Substitutions in a minibinder designed against YbeY

The target is endoribonuclease YbeY from Alphaproteobacteria.

Target sequence: MAKAALAAAVDVLALEIGEPPELSLVFTDDAHIRELNAAWRDKDKPTNVLSFPLVAMEPGAPLPPMLGDIVLACETVGREAEAEEKPFEHHLAHLIVHGFLHLLGYDHETDQQAGEMEGIERRVLAELAIPDPYR

Starting binder sequence: QDRAELREFNKRLLAQFDSEEERRRFYRFLREVRRRLFEYVLERDDDDESDEEIFRRVMEEMREDYGEEGELFAPVYTEESLRMLRRQLQSAFV

A model of the two together, with the target as the first chain:
Amino acid sequence: MAKAALAAAVDVLALEIGEPPELSLVFTDDAHIRELNAAWRDKDKPTNVLSFPLVAMEPGAPLPPMLGDIVLACETVGREAEAEEKPFEHHLAHLIVHGFLHLLGYDHETDQQAGEMEGIERRVLAELAIPDPYR
Amino acid sequence: QDRAELREFNKRLLAQFDSEEERRRFYRFLREVRRRLFEYVLERDDDDESDEEIFRRVMEEMREDYGEEGELFAPVYTEESLRMLRRQLQSAFV
Repeated sequence: MAKAALAAAVDVLALEIGEPPELSLVFTDDAHIRELNAAWRDKDKPTNVLSFPLVAMEPGAPLPPMLGDIVLACETVGREAEAEEKPFEHHLAHLIVHGFLHLLGYDHETDQQAGEMEGIERRVLAELAIPDPYR
Repeated sequence: QDRAELREFNKRLLAQFDSEEERRRFYRFLREVRRRLFEYVLERDDDDESDEEIFRRVMEEMREDYGEEGELFAPVYTEESLRMLRRQLQSAFV
């Protein structure tokens, strides 16, 4: 699922991949992601996903050879999938796409930014036959 | 605003490298810094080291381990660069 989600994101964004960039997917637990969240964001609580770009990016910029890390808390992802009555792998794929877009410099600080980012997420998930997570 | 300042910092820093090979070496350097930071943060005892102390220890280790590249990475170790690199590492997203 993870590789398929990333491949679909590359396709939707029409990224030019001459030399494929590296990135890291780290699957961890609530305790470990809490430590990272506290250290990096000063938030002493777990979260479902954290994205750590190696350098600050802007959407549309040429891709660096290494993007950074996406860290996922499997326990929180599982609880959220159950609460929303969706397959674990659908929710996981969404969060991987979300984290990937952050590595590329997409954000959701404004309504316009959020709309653009969510629109890309919907298109990517549609290629994977995953229902719109924002309905 | 914070992100724009970080982007300008990275642009200035990368411009100091003369080749794609040197820039790739710098990205590999950053990746190793991130790997060590994750490892040390996750493995520390609660009362041992602060986040800042861990960052300083990692950067000292990198300076020793990449000592033969010292001239290439000298711009990384200025006071401004160290502050900006730490700020960048604190720019994680949810």

All structures and binding effects described here are computational predictions that only experiments could confirm.

The first variant, L30->A/F38->L, alters the binder's helix 2, where L30 grazes target L54 and V55, and F38 rests against target L36, W40, F52 and D69. It comes out far behind the starting design in the prediction, which remains the incumbent. No reliable binding arrangement emerges. Shrinking both side chains may leave a hydrophobic patch underfilled.

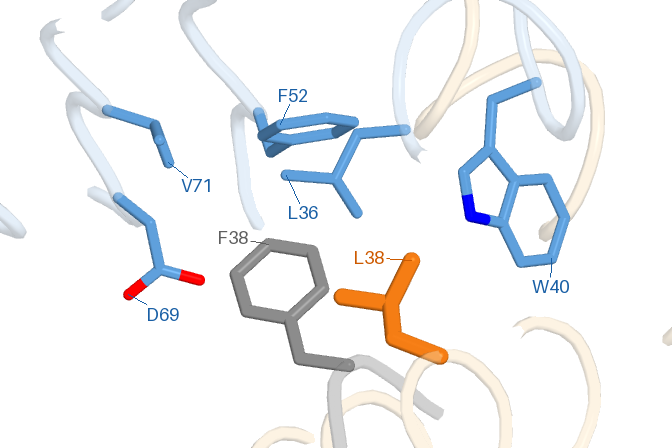
F38->L near target L36, W40, F52 and D69, with the old side chain gray, the new one orange and target residues blue. These views use one predicted model apiece and draw its polar contacts as dashes; the text goes by what most predictions agree on, which may be fewer bonds.

In L6->Y/L42->T, the original L6 on helix 1 brushes target A56, while L42 on helix 2 lies against target H32, E35 and L36. The predicted effect is strongly negative. Y6 packs against A56, and T42 hydrogen-bonds to H32 but leaves E35 and L36. Binder Q88 and L89 each lose a hydrogen bond, so either ring bulk or reduced packing may unsettle the fit.

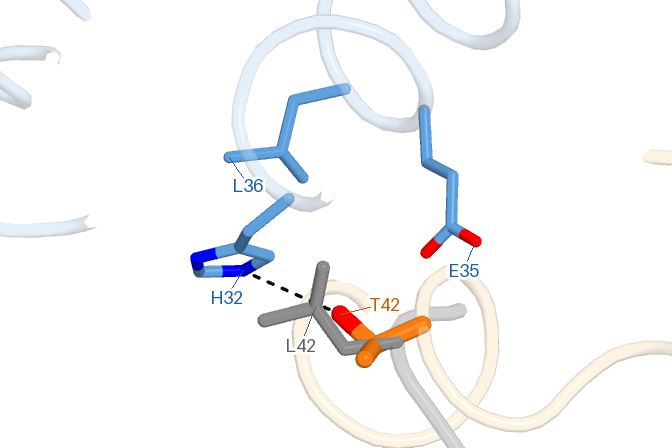
L42->T beside target H32, E35 and L36.

L37->A/Q90->K/F93->Y changes two neighbors of target W40: L37 on helix 2 packs against it, and Q90 on helix 5 just reaches it. F93, in the binder's tail, pairs backbones with target S51 and touches target P53, H102 and D107. The prediction is essentially unchanged, and the incumbent stays. A37 still meets W40, K90 hydrogen-bonds to the target A39 backbone, and Y93 keeps all but the D107 contact.

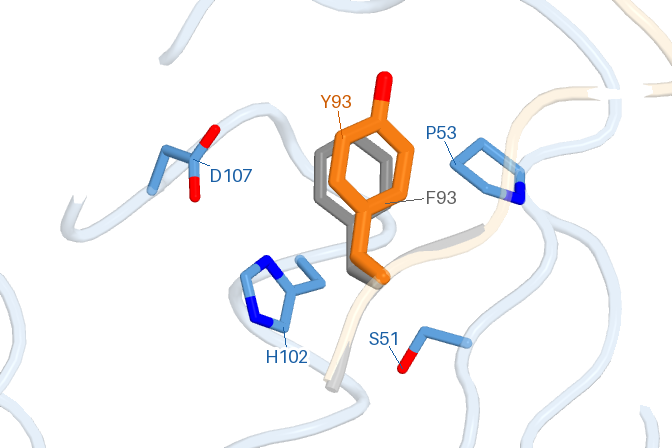
F93->Y with target S51, P53, H102 and D107.

R34->F/A92->L replaces a helix 2 arginine that forms a salt bridge with target D69, hydrogen-bonds to the target F52 and P53 backbones and packs against F52 and L54. A92, in the tail, sits against target W40, R41 and F52. This variant falls far behind in the prediction. F34 retains only L54, while L92 keeps the same neighbors. Binder F38 and L89 lose contacts with W40, suggesting crowding by leucine, although the lost polar bonds may also matter.

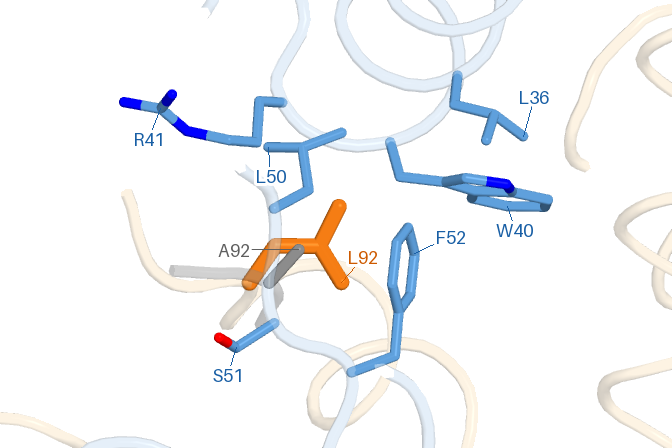
A92->L among target W40, R41 and F52.

Y27->W/L37->V/F93->K revisits the contacts with target W40 and H102 and alters Y27, which lies on helix 2 against target V55, P64, P65 and M66. Its predicted effect is negative. W27 adds target L54, and V37 keeps W40. K93 gains salt bridges with target D107 and E109 but gives up P53. Exposed charge pairs may be a poor trade for aromatic packing, though no single substitution can be blamed.

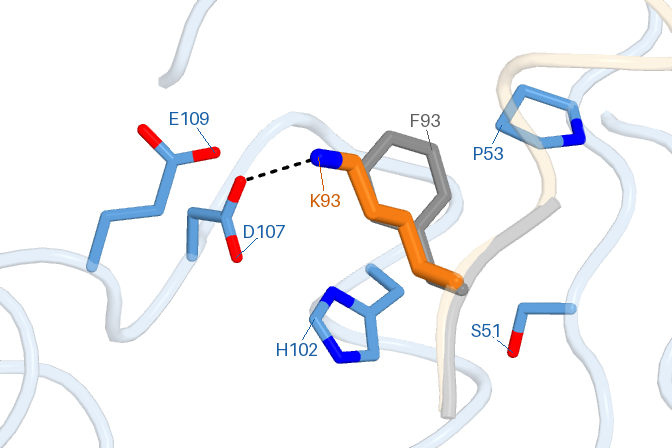
F93->K near target S51, P53, H102, D107 and E109.

Q88->V/Q90->K/V94->S concentrates on helix 5 and the tail. Q88 touches target L54 and V55 and hydrogen-bonds to the L54 and A56 backbones, while Q90 skims target W40. The terminal V94 packs against target R41 and T47, its backbone bonding to target H98, H102 and H108. The variant comes out ahead in the prediction, and all three substitutions enter the incumbent. V88 keeps only V55, and K90 packs against W40 and bonds to the target A39 backbone. S94 preserves the histidine bonds and adds hydrogen bonds to T47 and the target V49 backbone. A hydroxyl plausibly suits this polar pocket, but its contribution is not isolated.

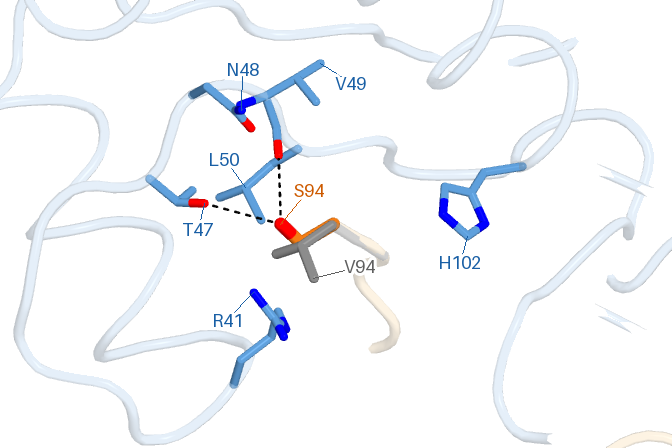
V94->S beside target R41, T47, V49 and H102.

R31->Y/L37->T alters helix 2, where R31 forms a salt bridge with target E22 and touches target M66, and L37 meets target W40. The predicted effect is large and negative. Y31 trades E22 for packing against target L54 and a hydrogen bond to target D69. T37 still touches W40, but binder K90 no longer does. Threonine, polar and poor at forming helices, may be unsuitable beside this ring.

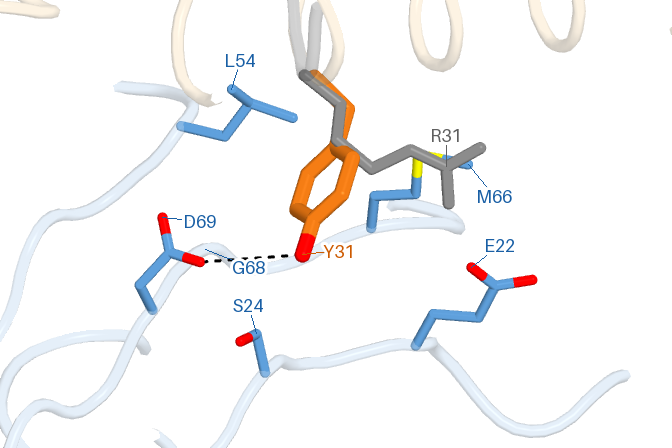
R31->Y near target E22, L54, M66 and D69.

Y27->F/R34->Q/F93->Y changes the rings that meet target P64 to M66 and target P53 and H102, along with the arginine paired with target D69. The prediction puts it far behind, and the binder shifts position. F27 keeps its neighbors, Q34 retains only target L54, and Y93 loses the backbone pairing with target S51. Displacement of the tail may explain the loss, but its trigger is unclear.

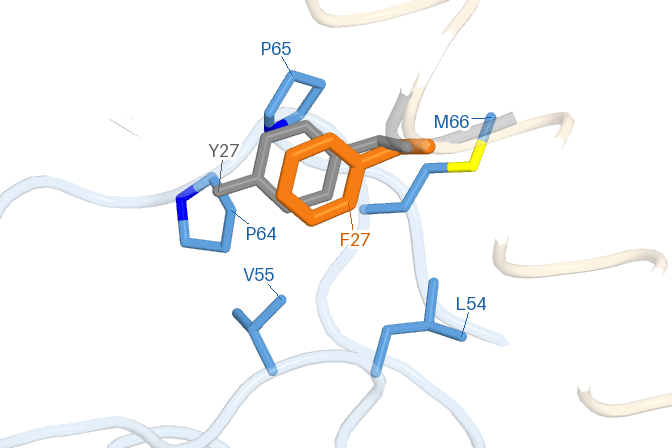
Y27->F against target V55, P64, P65 and M66.

In R3->Y/L6->F/F93->Y, the outgoing R3 on helix 1 forms a salt bridge with target D107 and bonds to the target G105 backbone. L6 grazes target A56, and F93 pairs with target S51. Again the predicted effect is strongly negative and the binder moves. Y3 finds no stable partner, F6 packs against A56, and Y93 leaves target P53 for R41. As with Y6, binder R7 loses its packing against A56, hinting that a ring at position 6 intrudes.

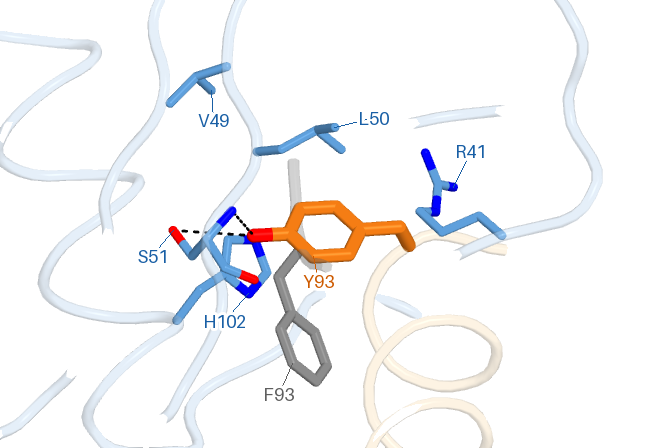
F93->Y near target R41, S51 and H102, with the old binder superimposed on the new pose.

L30->A/F38->L is now applied to the updated incumbent, where L30 still brushes target L54 and V55, and F38 contacts target L36, W40, F52 and D69. It again ends far behind in the prediction, without a dependable bound structure. F38 has more packing to lose and is the likelier cause.

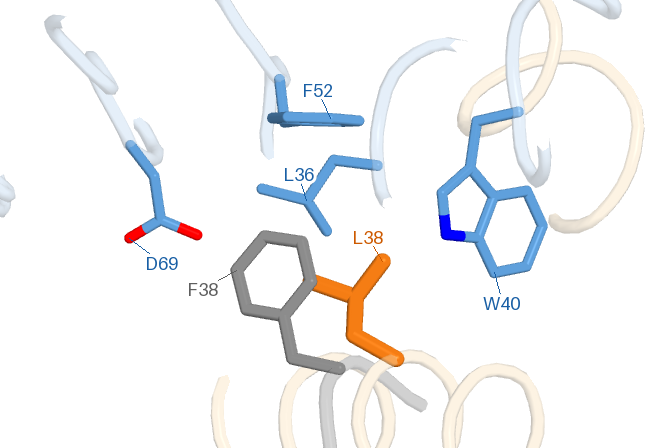
F38->L among target L36, W40, F52 and D69.

N10->S/R86->F replaces N10, which touches target V55 from helix 1, and R86, which has no lasting target contact on helix 5. The predicted effect is positive, and both substitutions are carried forward. S10 hydrogen-bonds to the target A56 backbone, while F86 also lacks a stable partner. The short hydroxyl side chain may help secure this target loop, though an indirect effect of F86 is possible.

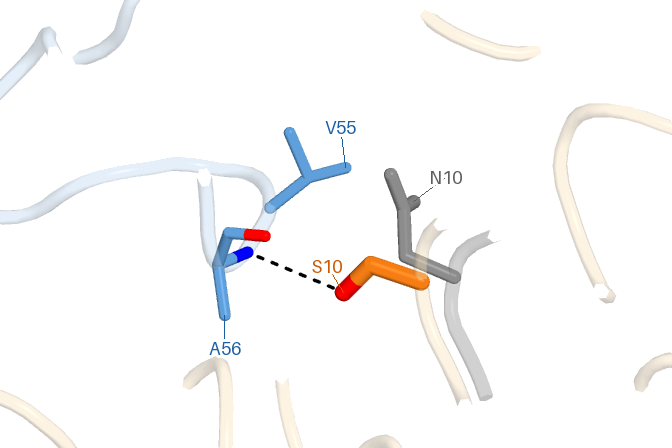
N10->S beside target V55 and A56.

S10->V/K90->R alters the serine bonded to target A56 and the lysine that contacts target A39 and W40. This variant comes out behind in the prediction. V10 packs against target V55 but has no hydroxyl, and R90 keeps the A39 bond without the W40 packing. Binder R7 also loses bonds to the target M57 and G105 backbones. Weaker anchoring at either site could be responsible.

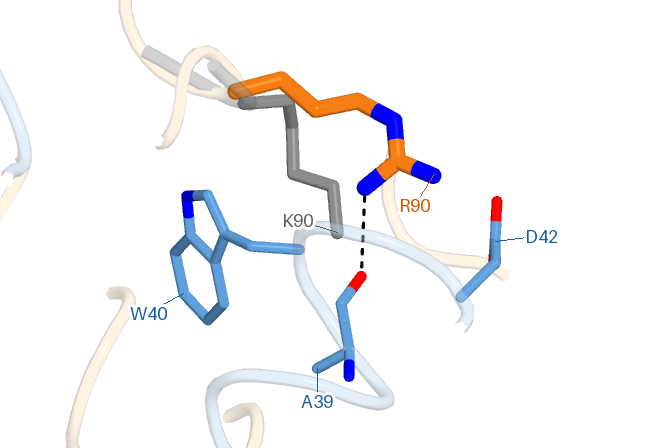
K90->R near target A39 and W40.

Y27->I/R31->Y removes the ring lying against target L54, V55 and P64 to M66, and the salt bridge with target E22. The prediction is about level, so the incumbent stands. I27 keeps L54, P65 and M66, Y31 hydrogen-bonds to target D69, and binder R28 takes over E22, perhaps compensating. Y31 is tolerated here, which adds suspicion to T37 in the earlier pairing.

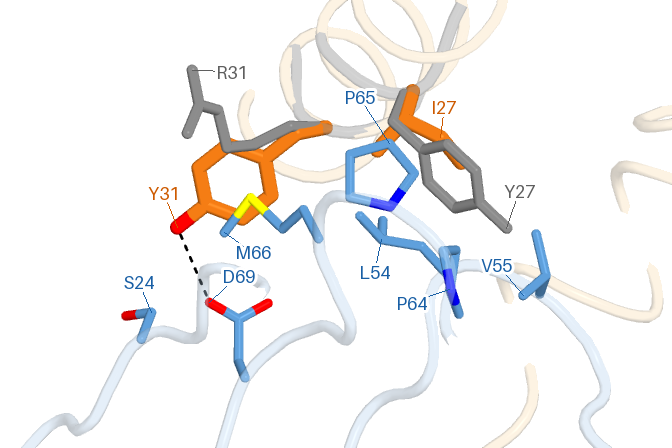
Y27->I/R31->Y near target L54, V55, P64, P65, M66 and D69.

R34->Q/V88->Q/F93->Y changes the binder's partners for target D69, V55 and H102, respectively. It draws even with the incumbent in the prediction and is not retained. Q34 touches only target L54, but Q88 bonds to the target P53 and A56 backbones, possibly offsetting that loss. Y93 preserves the phenylalanine's contacts.

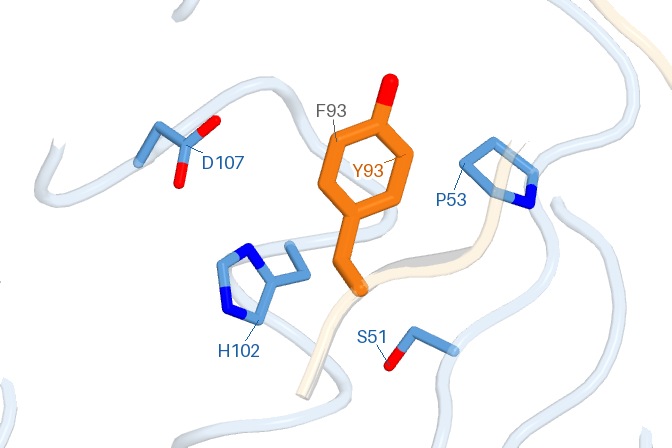
F93->Y beside target S51, P53 and H102.

R34->Q/D51->T/S94->V affects the salt bridge with target D69, a helix 3 residue that skims target A39, and the serine bonded to target T47 and V49. The predicted effect is neutral, leaving the incumbent in place. Q34 keeps the backbone bonds to target F52 and P53, and T51 remains peripheral. V94 loses the hydroxyl bonds but holds all three target histidines through its backbone, suggesting that serine is dispensable.

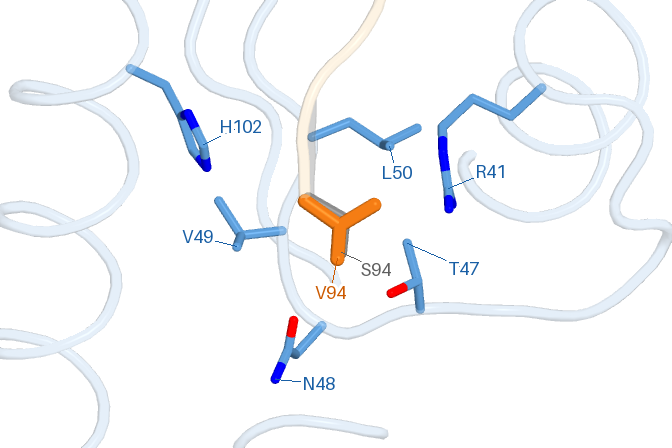
S94->V near target R41, T47, V49 and H102.

D51->T/F93->Y pairs the marginal contact at target A39 with the ring against target P53 and H102. No clear predicted difference appears, and neither substitution is kept. Both positions retain their contacts, while binder K90 moves its hydrogen bond from A39 to the target W40 backbone. The tyrosine hydroxyl appears to add nothing.

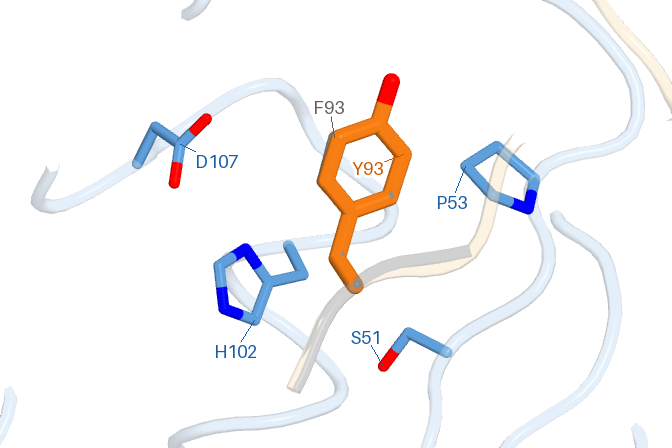
F93->Y next to target S51, P53 and H102.

R34->Q/F93->Y changes only the arginine at target D69 and the ring at target H102. It roughly ties with the incumbent in the prediction and is not adopted. Q34 bonds to the target F52 backbone and touches L54, and Y93 keeps its pairing with target S51. The D69 salt bridge thus seems optional. The earlier steep loss with this pair may reflect Y27->F or the different background, although the contacts do not show how.

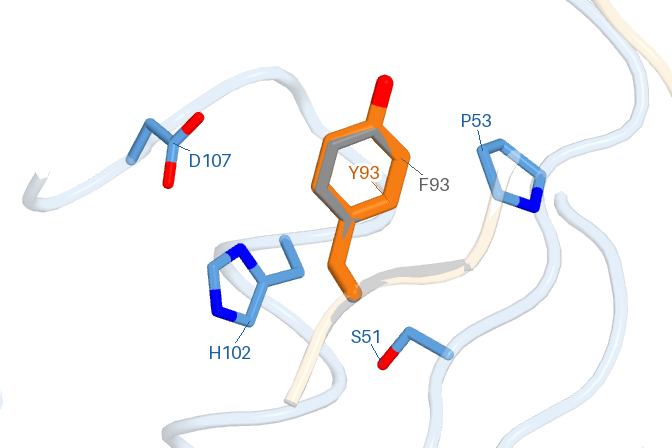
F93->Y against target S51, P53 and H102.

The best design in the prediction carries N10->S/R86->F/Q88->V/Q90->K/V94->S, comes out ahead of the start and has a confidently modelled interface.

Final binder sequence: QDRAELREFSKRLLAQFDSEEERRRFYRFLREVRRRLFEYVLERDDDDESDEEIFRRVMEEMREDYGEEGELFAPVYTEESLRMLFRVLKSAFS

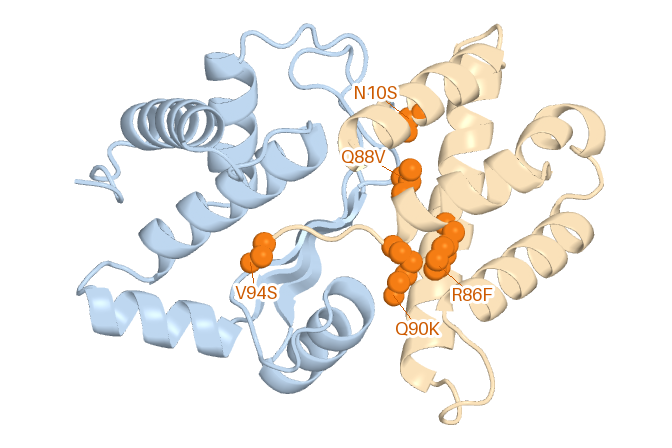
The final complex, with the target pale blue, the binder pale orange and side chains that differ from the start as orange spheres.

The predictions favor a binder with hydrophobic packing from helix 2, notably F38 against target W40 and F52 and L42 against target L36. Its tail keeps a small residue at 92, phenylalanine or tyrosine at 93 with the backbone paired to target S51, and a terminal backbone bonded to target H98, H102 and H108. Serine at 10 and lysine at 90 accompany the gains, each reaching the target backbone. Position 34 accepts arginine or glutamine, both able to donate hydrogen bonds, while 88 accepts valine or glutamine and 94 serine or valine.

The predictions disfavor variants that shrink 30 and 38 together, place rings at 6 or 34, enlarge 92, or put threonine at 37 or 42 or lysine at 93. These substitutions are tested only in combination, so each individual preference remains an inference.